# Shaping a minibinder against a MerR-type protein

The starting design was a 63-residue minibinder that laid its first helix across a largely helical surface of its target, an HTH merR-type domain-containing protein from Bacillales. All structures and binding effects here were computational predictions, with no experimental measurements behind them.

Target sequence: MRISELSKLTGASVRSLRYYEQKGLIATERGENGYRNFNRMTVDRVKTIQFYLSLGFTTEQIEGFLNCVMKHPEAMCDDLLPIYEERLQQINKQMEMLELIQANLKDRIIYIQQDRNGGEQQAPAAAAPRMDDNPAIH

Starting binder: SPEEEARRGDIAWYVLDLQAILFILGGLIYEGERRGDDSPAVRAIKRAYRATRRKIKAALKQL

Predicted starting complex, target first:
Amino acid sequence: MRISELSKLTGASVRSLRYYEQKGLIATERGENGYRNFNRMTVDRVKTIQFYLSLGFTTEQIEGFLNCVMKHPEAMCDDLLPIYEERLQQINKQMEMLELIQANLKDRIIYIQQDRNGGEQQAPAAAAPRMDDNPAIH
Amino acid sequence: SPEEEARRGDIAWYVLDLQAILFILGGLIYEGERRGDDSPAVRAIKRAYRATRRKIKAALKQL
């Protein structure tokens, strides 16, 4: 298949696909007629790249995963640990920021509601105890 | 050789696909444990997680 078909099948832009090829994450073969061809495995590889990008990894980190597996398969867990730890720290910081924003918005909503009602107090109906979730995986 | 390089590359991508599955399953296990969910569904997910780790180890031995 050509790059435009690969783009349709994966949802990746042609610019992104060229970037992945430039980085060596995907490969093309020249057919007998000289056209650039992508096979079915290339579709799956682009989808794998997109999955890792959706988790917040960079293309450089995806290259690092592949290189770690190919060069040091017996040491794979040890070489990947710093990459996972860095991503976890980034997620934890994002969660802390979102919690602060949430708390501020709740307070402002309550304040506006009290001012609108002439100072009549309304208990926030949604002020149930928080349940911690791990948003990094979901 | 070009054939050996292609084989190693295919195995590396397969390992990455299995790791993607571990990310999904690990998230489901974490959520189930936080809720105290010890249902057969959560136990099946834990078995799939361990089986996926074994598949990764087996694939790495082919390199």
């Amino acid at each position: 298949m050509r790059i435009s078909e690969l783009s349709k099948l994966t949802g990746a832009s042609v610019r992104s696909l060229r970037y992945y090829e430039q980085k060596g994450l995907i490969a093309t073969e020249r057919g007998e007629n000289g056209y650039r061809n992508f096979n079915r495995m290339t579709v799956d590889r682009v989808k794998t790249i997109q999955f890792y990008l959706s988790l917040g990894f960079t293309t450089e980190q995806i290259e690092g995963f592949l290189n770690c597996v190919m060069k040091h398969p017996e040491a794979m867990c040890d070489d990947l640990l710093p990459i996972y730890e860095e991503r976890l720290q980034q997620i934890n910081k994002q969660m802390e920021m979102l919690e602060l924003i949430q708390a501020n918005l709740k307070d402002r909503i309550i304040y506006i509601q009290q001012d609108r009602n002439g100072g009549e107090q309304q208990a926030p109906a949604a002020a149930a105890p928080r349940m911690d979730d791990n948003p990094a995986i979901h | 050789s070009p054939e050996e390089e292609a084989r190693r590359g295919d195995i590396a991508w397969y390992v990455l696909d299995l790791q993607a599955i571990l990310f999904i399953l690990g998230g489901l296990i974490y959520e189930g444990e936080r809720r105290g969910d010890d249902s057969p569904a959560v136990r099946a997910i834990k078995r799939a997680y361990r089986a996926t780790r074994r598949k990764i180890k087996a694939a790495l031995k082919q390199l």

The binder's Trp13 and Leu16 sat in the middle of the interface. Toward one end, its Arg8 and Asp10 made polar contacts; toward the other, its Ala20, Phe23 and Ile24 gathered around target Phe51. The second helix and tail reached target Pro73. Each round mutated the incumbent, meaning the best binder so far.

## The central patch and its polar rim

Round 1 changed Trp13 to Glu, Leu16 to Trp and Arg34 to Tyr. Trp13 had touched target Leu25, Arg45, Thr48, Ile49 and Leu66; Leu16 had met target Tyr52, Phe65 and Leu66; Arg34 had no steady partner. Predicted affinity fell sharply relative to the incumbent. No reliable bound arrangement emerged, possibly because charge and extra bulk entered a closely packed patch together.

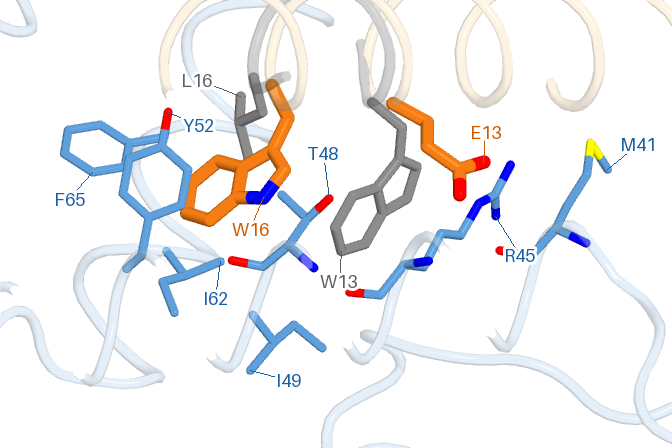
Leu16 to Trp and Trp13 to Glu are overlaid on the earlier pose near target Ile49 and Tyr52, with old side chains gray, new ones orange and target residues blue. Dashes in these pictures mark polar contacts in a single prediction; a bond that most other predictions lack is treated as absent in the text.

Round 2 changed Gly9, which grazed target Arg45 and Met70, to Arg. On this prediction, the mutation would make binding stronger, and it was carried forward. Arg9 formed a salt bridge with target Glu63, hydrogen-bonded to the backbone of Gly24 and lay against Met70. Its length and charge probably recruited partners beyond glycine's reach.

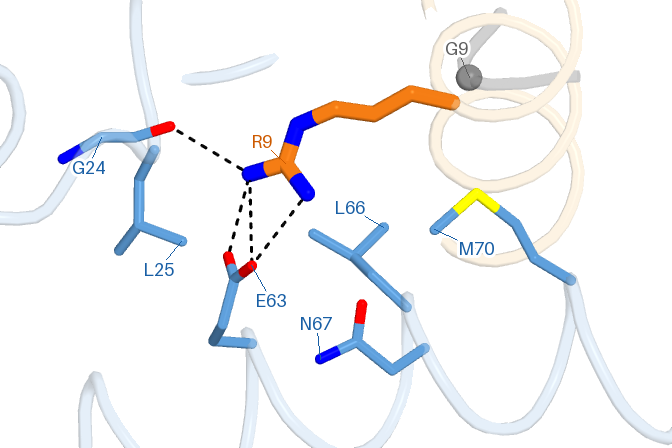
Gly9 to Arg is shown with target Gly24, Glu63 and Met70.

Round 3 changed Arg9 to His, Asp10 to Leu, Ala20 to Phe and Ile24 to Leu. The first pair had formed salt bridges with target Glu63 and Arg45, respectively; the second had touched target Phe51. Modelled binding deteriorated greatly versus the incumbent. The binder could not be placed confidently, perhaps partly because both bridging side chains were gone.

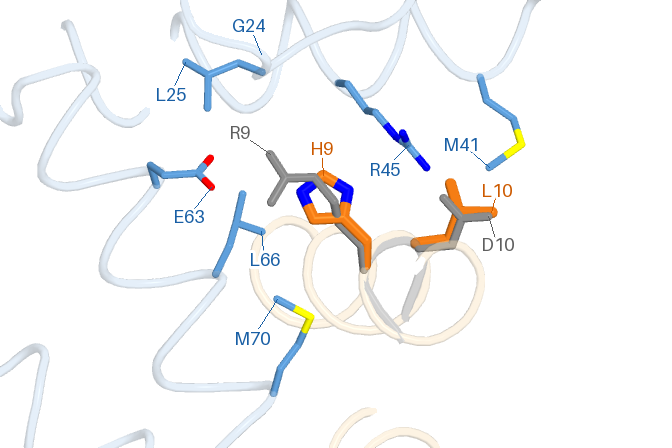
Arg9 to His and Asp10 to Leu are overlaid on the earlier pose near target Arg45 and Glu63.

## The second helix and the aromatic patch

Round 4 changed Ile56, a second-helix residue without a steady target contact, to Lys. Predicted affinity was roughly maintained, and the incumbent stayed. The lysine found no lasting partner either, which likely explained the indifference.

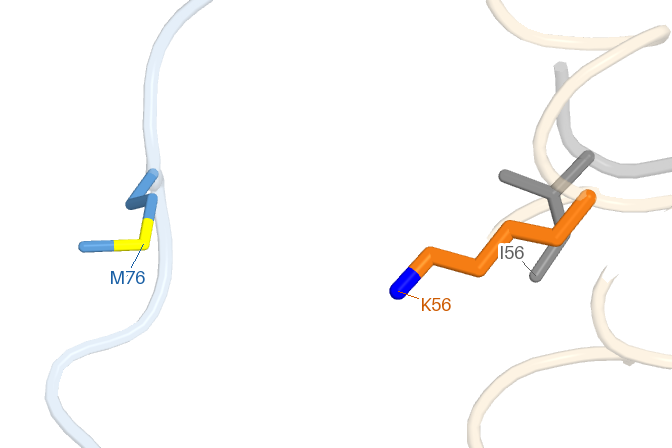
Ile56 to Lys is shown with target Met76.

Round 5 changed Ala20 to Gln, Phe23 to Gln and Leu60 to Phe. On the target, Ala20 had touched Phe51 and Tyr52, Phe23 had covered Phe51 and Leu55, and Leu60 had met Pro73. The combination was predicted to make binding much weaker. Gln20 gained a hydrogen bond to target Thr48 and Phe60 reached Val69, but Gln23 let go of Leu55. Lost hydrophobic packing may have outweighed the additions.

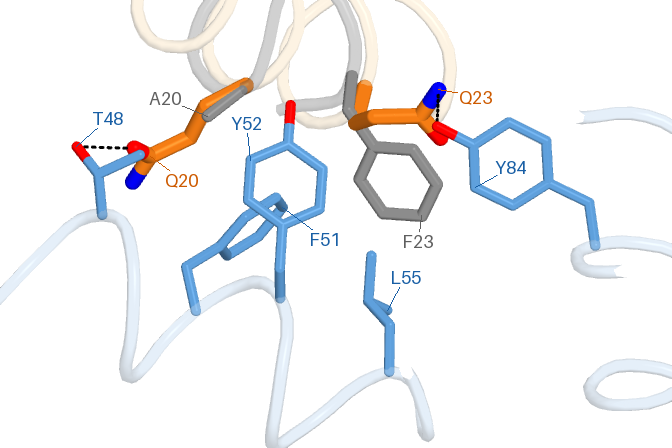
Ala20 to Gln and Phe23 to Gln are shown with target Thr48, Phe51 and Leu55.

## Along the first helix

Round 6 changed Arg9, the partner of target Gly24, Glu63 and Met70, to Glu. Computed binding deteriorated versus the incumbent. Glu9 only brushed target Arg45 and Met70, making neither the salt bridge nor the hydrogen bond. A negative charge probably suited the neighborhood of Glu63 poorly.

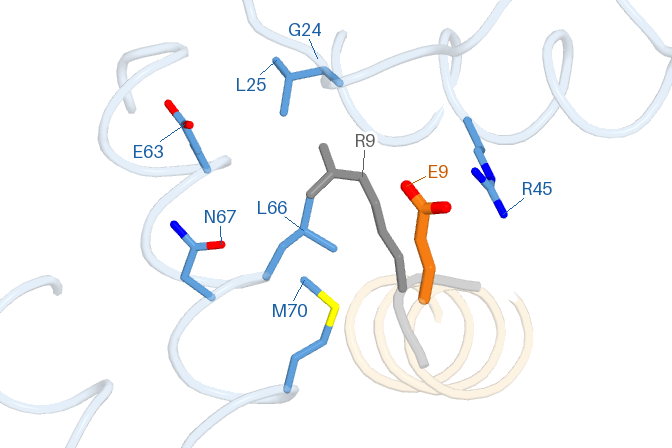
Arg9 to Glu is shown with target Gly24, Arg45 and Glu63.

Round 7 changed Arg8 to Glu, Asp10 to Leu, Ala12 to Lys and Ala20 to Gly. Their target partners had included Met70, Arg45, Val69 and Phe51, respectively. Predicted affinity dropped far below the incumbent's. No dependable pose remained to explain why, although lysine could have crowded a tight site and glycine tends to loosen helices.

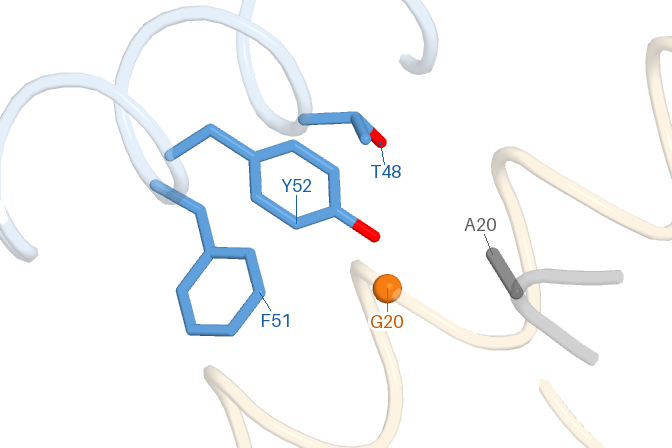
Ala20 to Gly is shown with target Thr48, Phe51 and Tyr52.

Round 8 changed Trp13 to Gly, removing the ring that lay among target Leu25, Arg45, Thr48, Ile49 and Leu66. On this prediction, binding would be much weaker. Gly13 scarcely reached the target, and the binder's Arg9 and Asp10 lost their salt bridges, although its Asp17 gained one with target Arg45. Tryptophan apparently both filled the patch and steadied its neighbors.

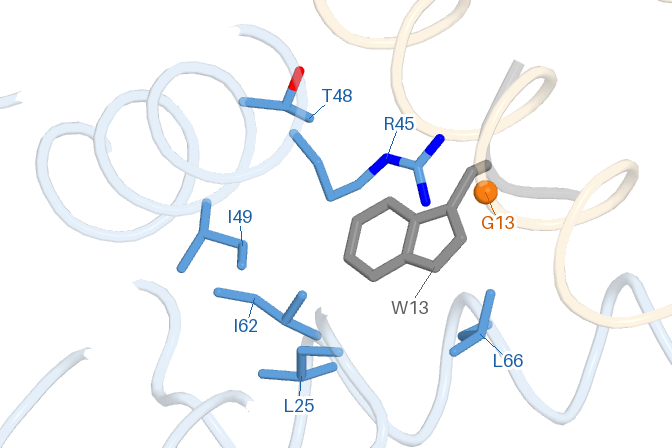
Trp13 to Gly is shown with target Leu25, Ile49 and Leu66.

Round 9 changed Leu16 to Met, Gln19 to Asn and Ala20 to Lys. Leu16 had rested against target Tyr52, Phe65 and Leu66, Gln19 had skimmed Tyr52 and Met76, and Ala20 had touched Phe51 and Tyr52. Modelled binding improved, and this variant became the incumbent. Met16 kept leucine's partners, Asn19 remained peripheral and Lys20 lay against target Phe51, while the binder's Arg9 added contact with Leu66. These modest shifts did not clearly explain the gain.

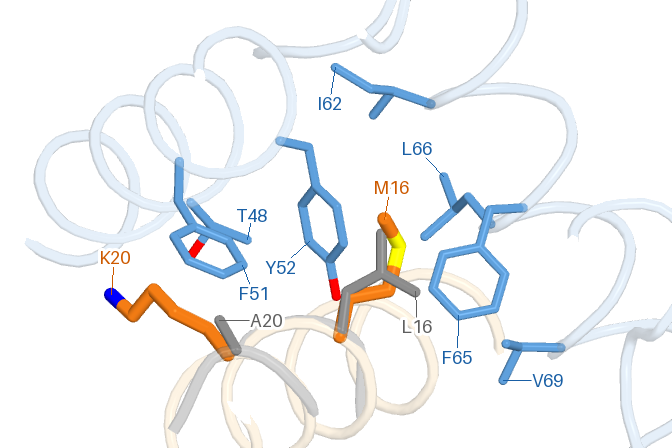
Leu16 to Met and Ala20 to Lys are shown with target Phe51, Tyr52 and Phe65.

## The tail

Round 10 changed Leu63, which rested on target Val69 and Pro73, to Tyr. Predicted affinity decreased relative to the incumbent. Tyr63 kept target Pro73 but traded Val69 for Met70, and the binder's Arg8 lost its hydrogen bond to the Met70 backbone. The larger ring may have disturbed this corner.

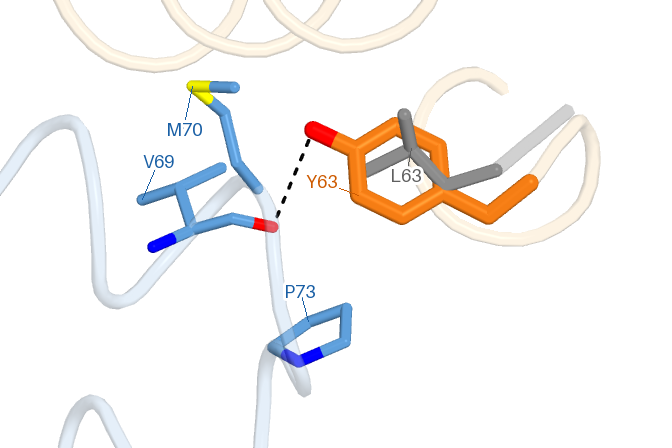
Leu63 to Tyr is shown with target Val69, Met70 and Pro73.

## Around target Thr48, Leu66 and Met70

Round 11 changed Asp17, hydrogen-bonded to target Thr48, to Leu. The mutation was predicted to leave binding about the same and was not kept. Leu17 made only glancing contact with Thr48, suggesting that the hydrogen bond had contributed little, as often happens where water competes.

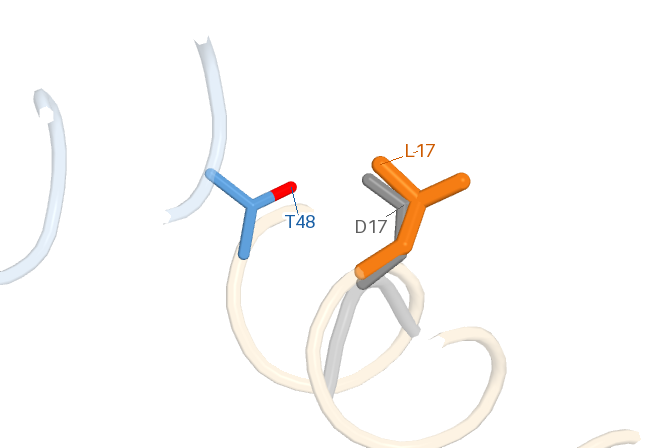
Asp17 to Leu is shown with target Thr48.

Round 12 changed Arg9, then touching target Gly24, Glu63, Leu66 and Met70, to Tyr. Computed binding deteriorated versus the incumbent. Tyrosine preserved the backbone hydrogen bond and the packing but lacked the salt bridge to Glu63, pointing to charge as arginine's likely advantage.

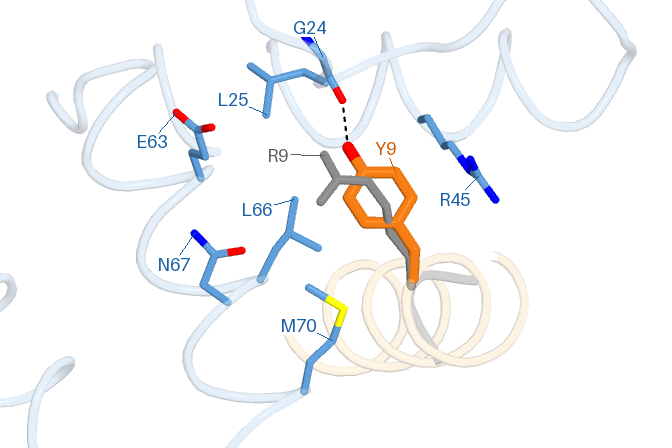
Arg9 to Tyr is shown with target Gly24, Glu63 and Leu66.

Round 13 changed Arg8 to Phe, Trp13 to Phe and Leu63 to Pro. Arg8 had bonded to the target's Met70 backbone, Trp13 had filled the central patch, and Leu63 had touched target Val69 and Pro73. Predicted affinity decreased steeply. Phe13 retained tryptophan's partners, but Phe8 offered only packing, Pro63 had no steady contact, and the binder's Arg9 lost its salt bridge. Several losses probably added up.

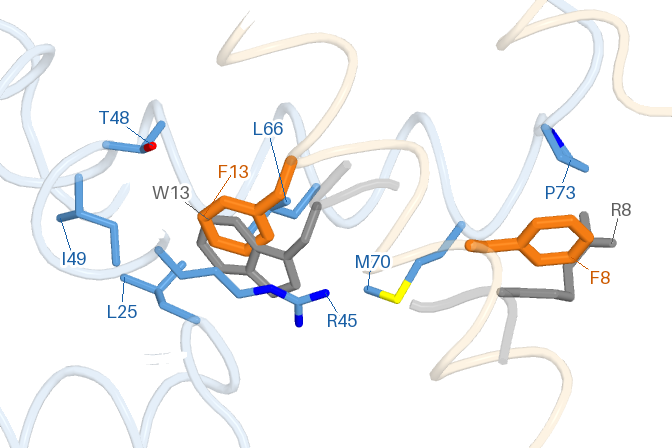
Trp13 to Phe and Arg8 to Phe are shown with target Ile49, Met70 and Pro73.

Round 14 changed Arg9 to Tyr, Trp13 to Met, Val15 to Ile and Asp17 to Ala. Their target partners had included Glu63, Ile49, Val69 and Thr48, respectively. On this prediction, the set would make binding far weaker. Met13 held only target Arg45 and Leu66, Tyr9 bonded to the Leu25 backbone without a salt bridge, and the other two hardly made contact. Thinner central packing plausibly compounded the lost charge pair.

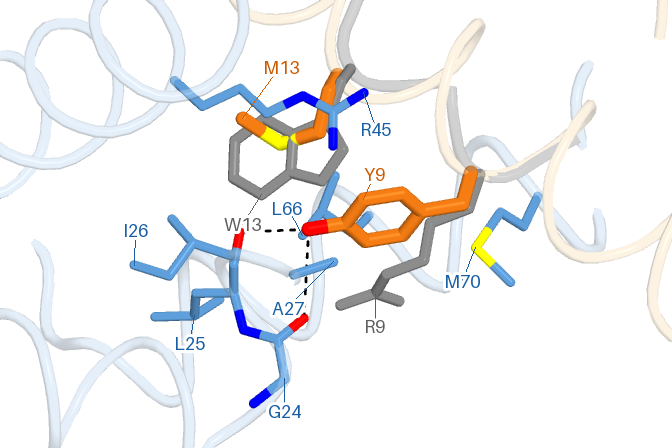
Arg9 to Tyr and Trp13 to Met are shown with target Leu25, Arg45 and Leu66.

Round 15 changed Arg8 to Lys, Arg9 to Lys, Ala12 to Ile and Asn19 to Leu. The arginines had bonded to the target backbone at Met70 and Gly24, Ala12 had nestled against target Leu66 and Val69, and Asn19 had grazed Tyr52 and Phe65. Modelled binding deteriorated severely. No convincing pose emerged; branched isoleucine may have been too bulky for alanine's place, though that mutation was not isolated.

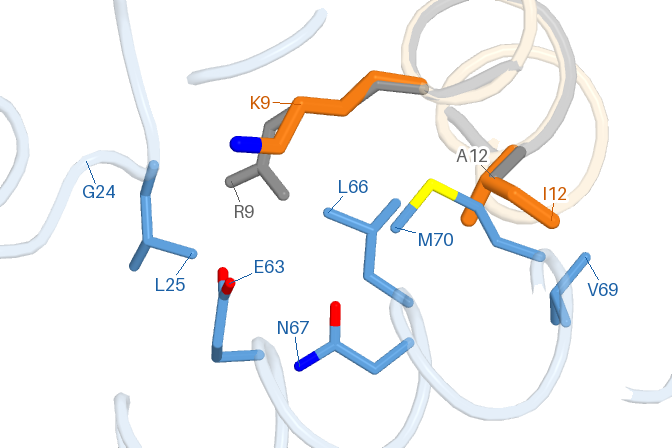
Arg9 to Lys and Ala12 to Ile are overlaid on the earlier pose near target Glu63, Leu66 and Val69.

## Around target Phe51 and Tyr52

Round 16 changed Arg8 to Lys, Met16 to Leu, Asp17 to Phe and Ile56 to Lys. The first three had hydrogen-bonded to target Met70, Tyr52 and Thr48, respectively, Met16 through its backbone; Ile56 had no steady partner. Predicted affinity increased, and all four mutations entered the incumbent.

Those hydrogen bonds disappeared, but Lys56 formed a salt bridge with target Asp78, and both it and the binder's Asn19 bonded to that residue's backbone. Asn19 also met target Leu80, while Phe17 only skimmed Thr48. Engaging the Asp78 loop probably helped. Since Lys56 alone had made little difference in round 4, any benefit from it seemed to depend on the surrounding sequence.

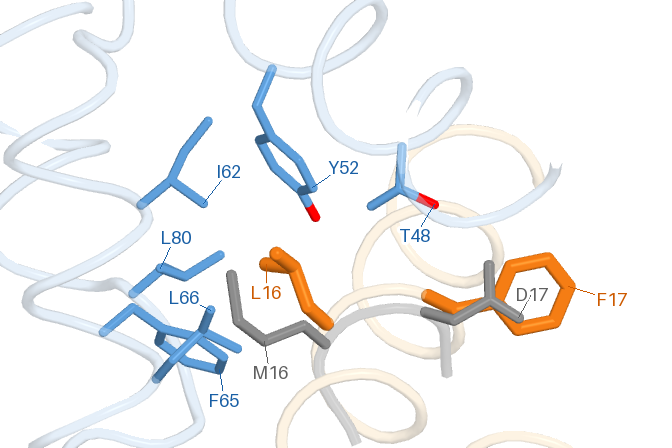
Met16 to Leu and Asp17 to Phe are shown with target Thr48, Tyr52 and Phe65.

Round 17 changed Phe23, which lay against target Phe51, Leu55 and Tyr84, to Met. The mutation was predicted to make binding weaker. Met23 reached only Phe51, suggesting that a flexible hydrophobic chain could not span this patch as a broad ring did.

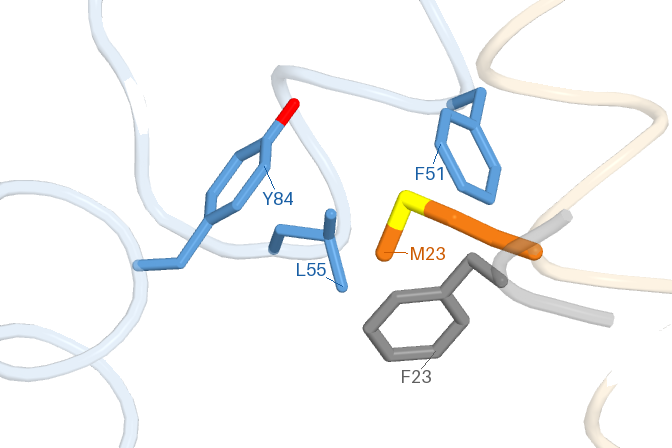
Phe23 to Met is shown with target Phe51, Leu55 and Tyr84.

Round 18 changed Leu16 to Lys, Phe17 to Ala, Lys20 to Ala and Ile24 to Val. Leu16 had touched target Thr48, Tyr52 and Phe65, Phe17 had brushed Thr48, and the other two had met Phe51. Computed binding deteriorated greatly versus the incumbent. No trustworthy placement emerged, and burying a charge at position 16 was one plausible cause.

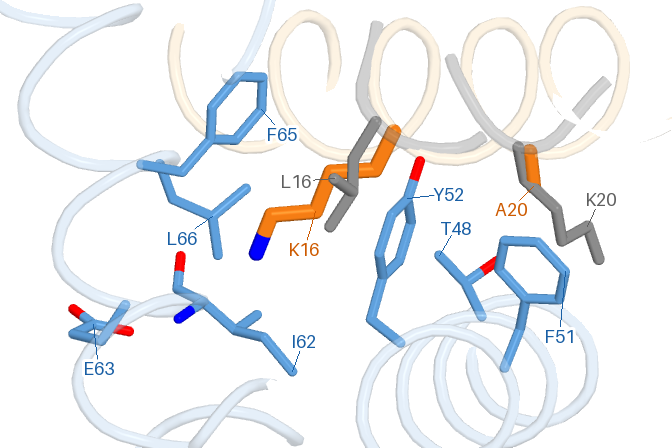
Lys20 to Ala and Leu16 to Lys are overlaid on the earlier pose near target Phe51, Tyr52 and Phe65.

Round 19 changed Arg9 to Leu, Phe17 to Leu, Phe23 to Tyr and Leu63 to Ala. Their target contacts had included Glu63, Thr48 (faintly), Phe51 and Val69, respectively. Predicted affinity decreased. Tyr23 kept phenylalanine's partners, Leu17 stayed marginal and Ala63 met target Pro73, but Leu9 retained only Met70. Losing arginine's polar contacts, along with both hydrogen bonds to target Asp78, probably contributed.

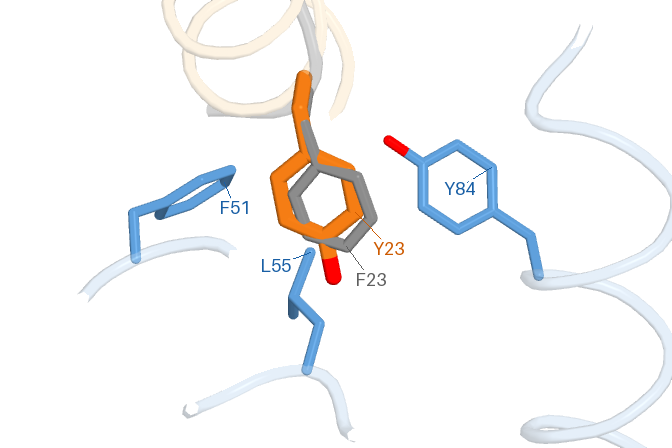
Phe23 to Tyr is shown with target Phe51, Leu55 and Tyr84.

## The whole interface

The best design came from round 16 and was predicted to bind far better than the start. It carried Arg8 to Lys, Gly9 to Arg, Asp17 to Phe, Gln19 to Asn, Ala20 to Lys and Ile56 to Lys, and its interface was modelled with confidence.

Final binder: SPEEEARKRDIAWYVLFLNKILFILGGLIYEGERRGDDSPAVRAIKRAYRATRRKKKAALKQL

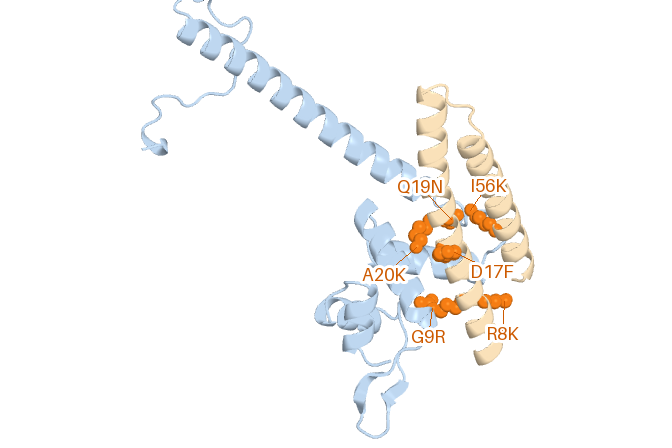
The final complex is shown with the target pale blue, the binder pale orange and side chains that differ from the start as orange spheres.

The predictions favored a hydrophobic stripe on the binder: tryptophan at 13 against target Leu25, Ile49 and Leu66; leucine or methionine at 16 against Tyr52 and Phe65; and an aromatic ring at 23 across Phe51, Leu55 and Tyr84. Around it they favored complementary charges, most clearly Arg9 facing target Glu63 and, less directly, Asp10 facing Arg45 and Lys56 joining Asn19 at the Asp78 loop. Binder position 17 was permissive, and 20 accepted alanine or lysine.

They argued against stripping the ring from position 13 or 23, removing the positive charge at 9, or enlarging Leu63 to Tyr. Charge at 13 or 16 and bulk at 12 also looked best avoided, although those warnings came only from combined mutations.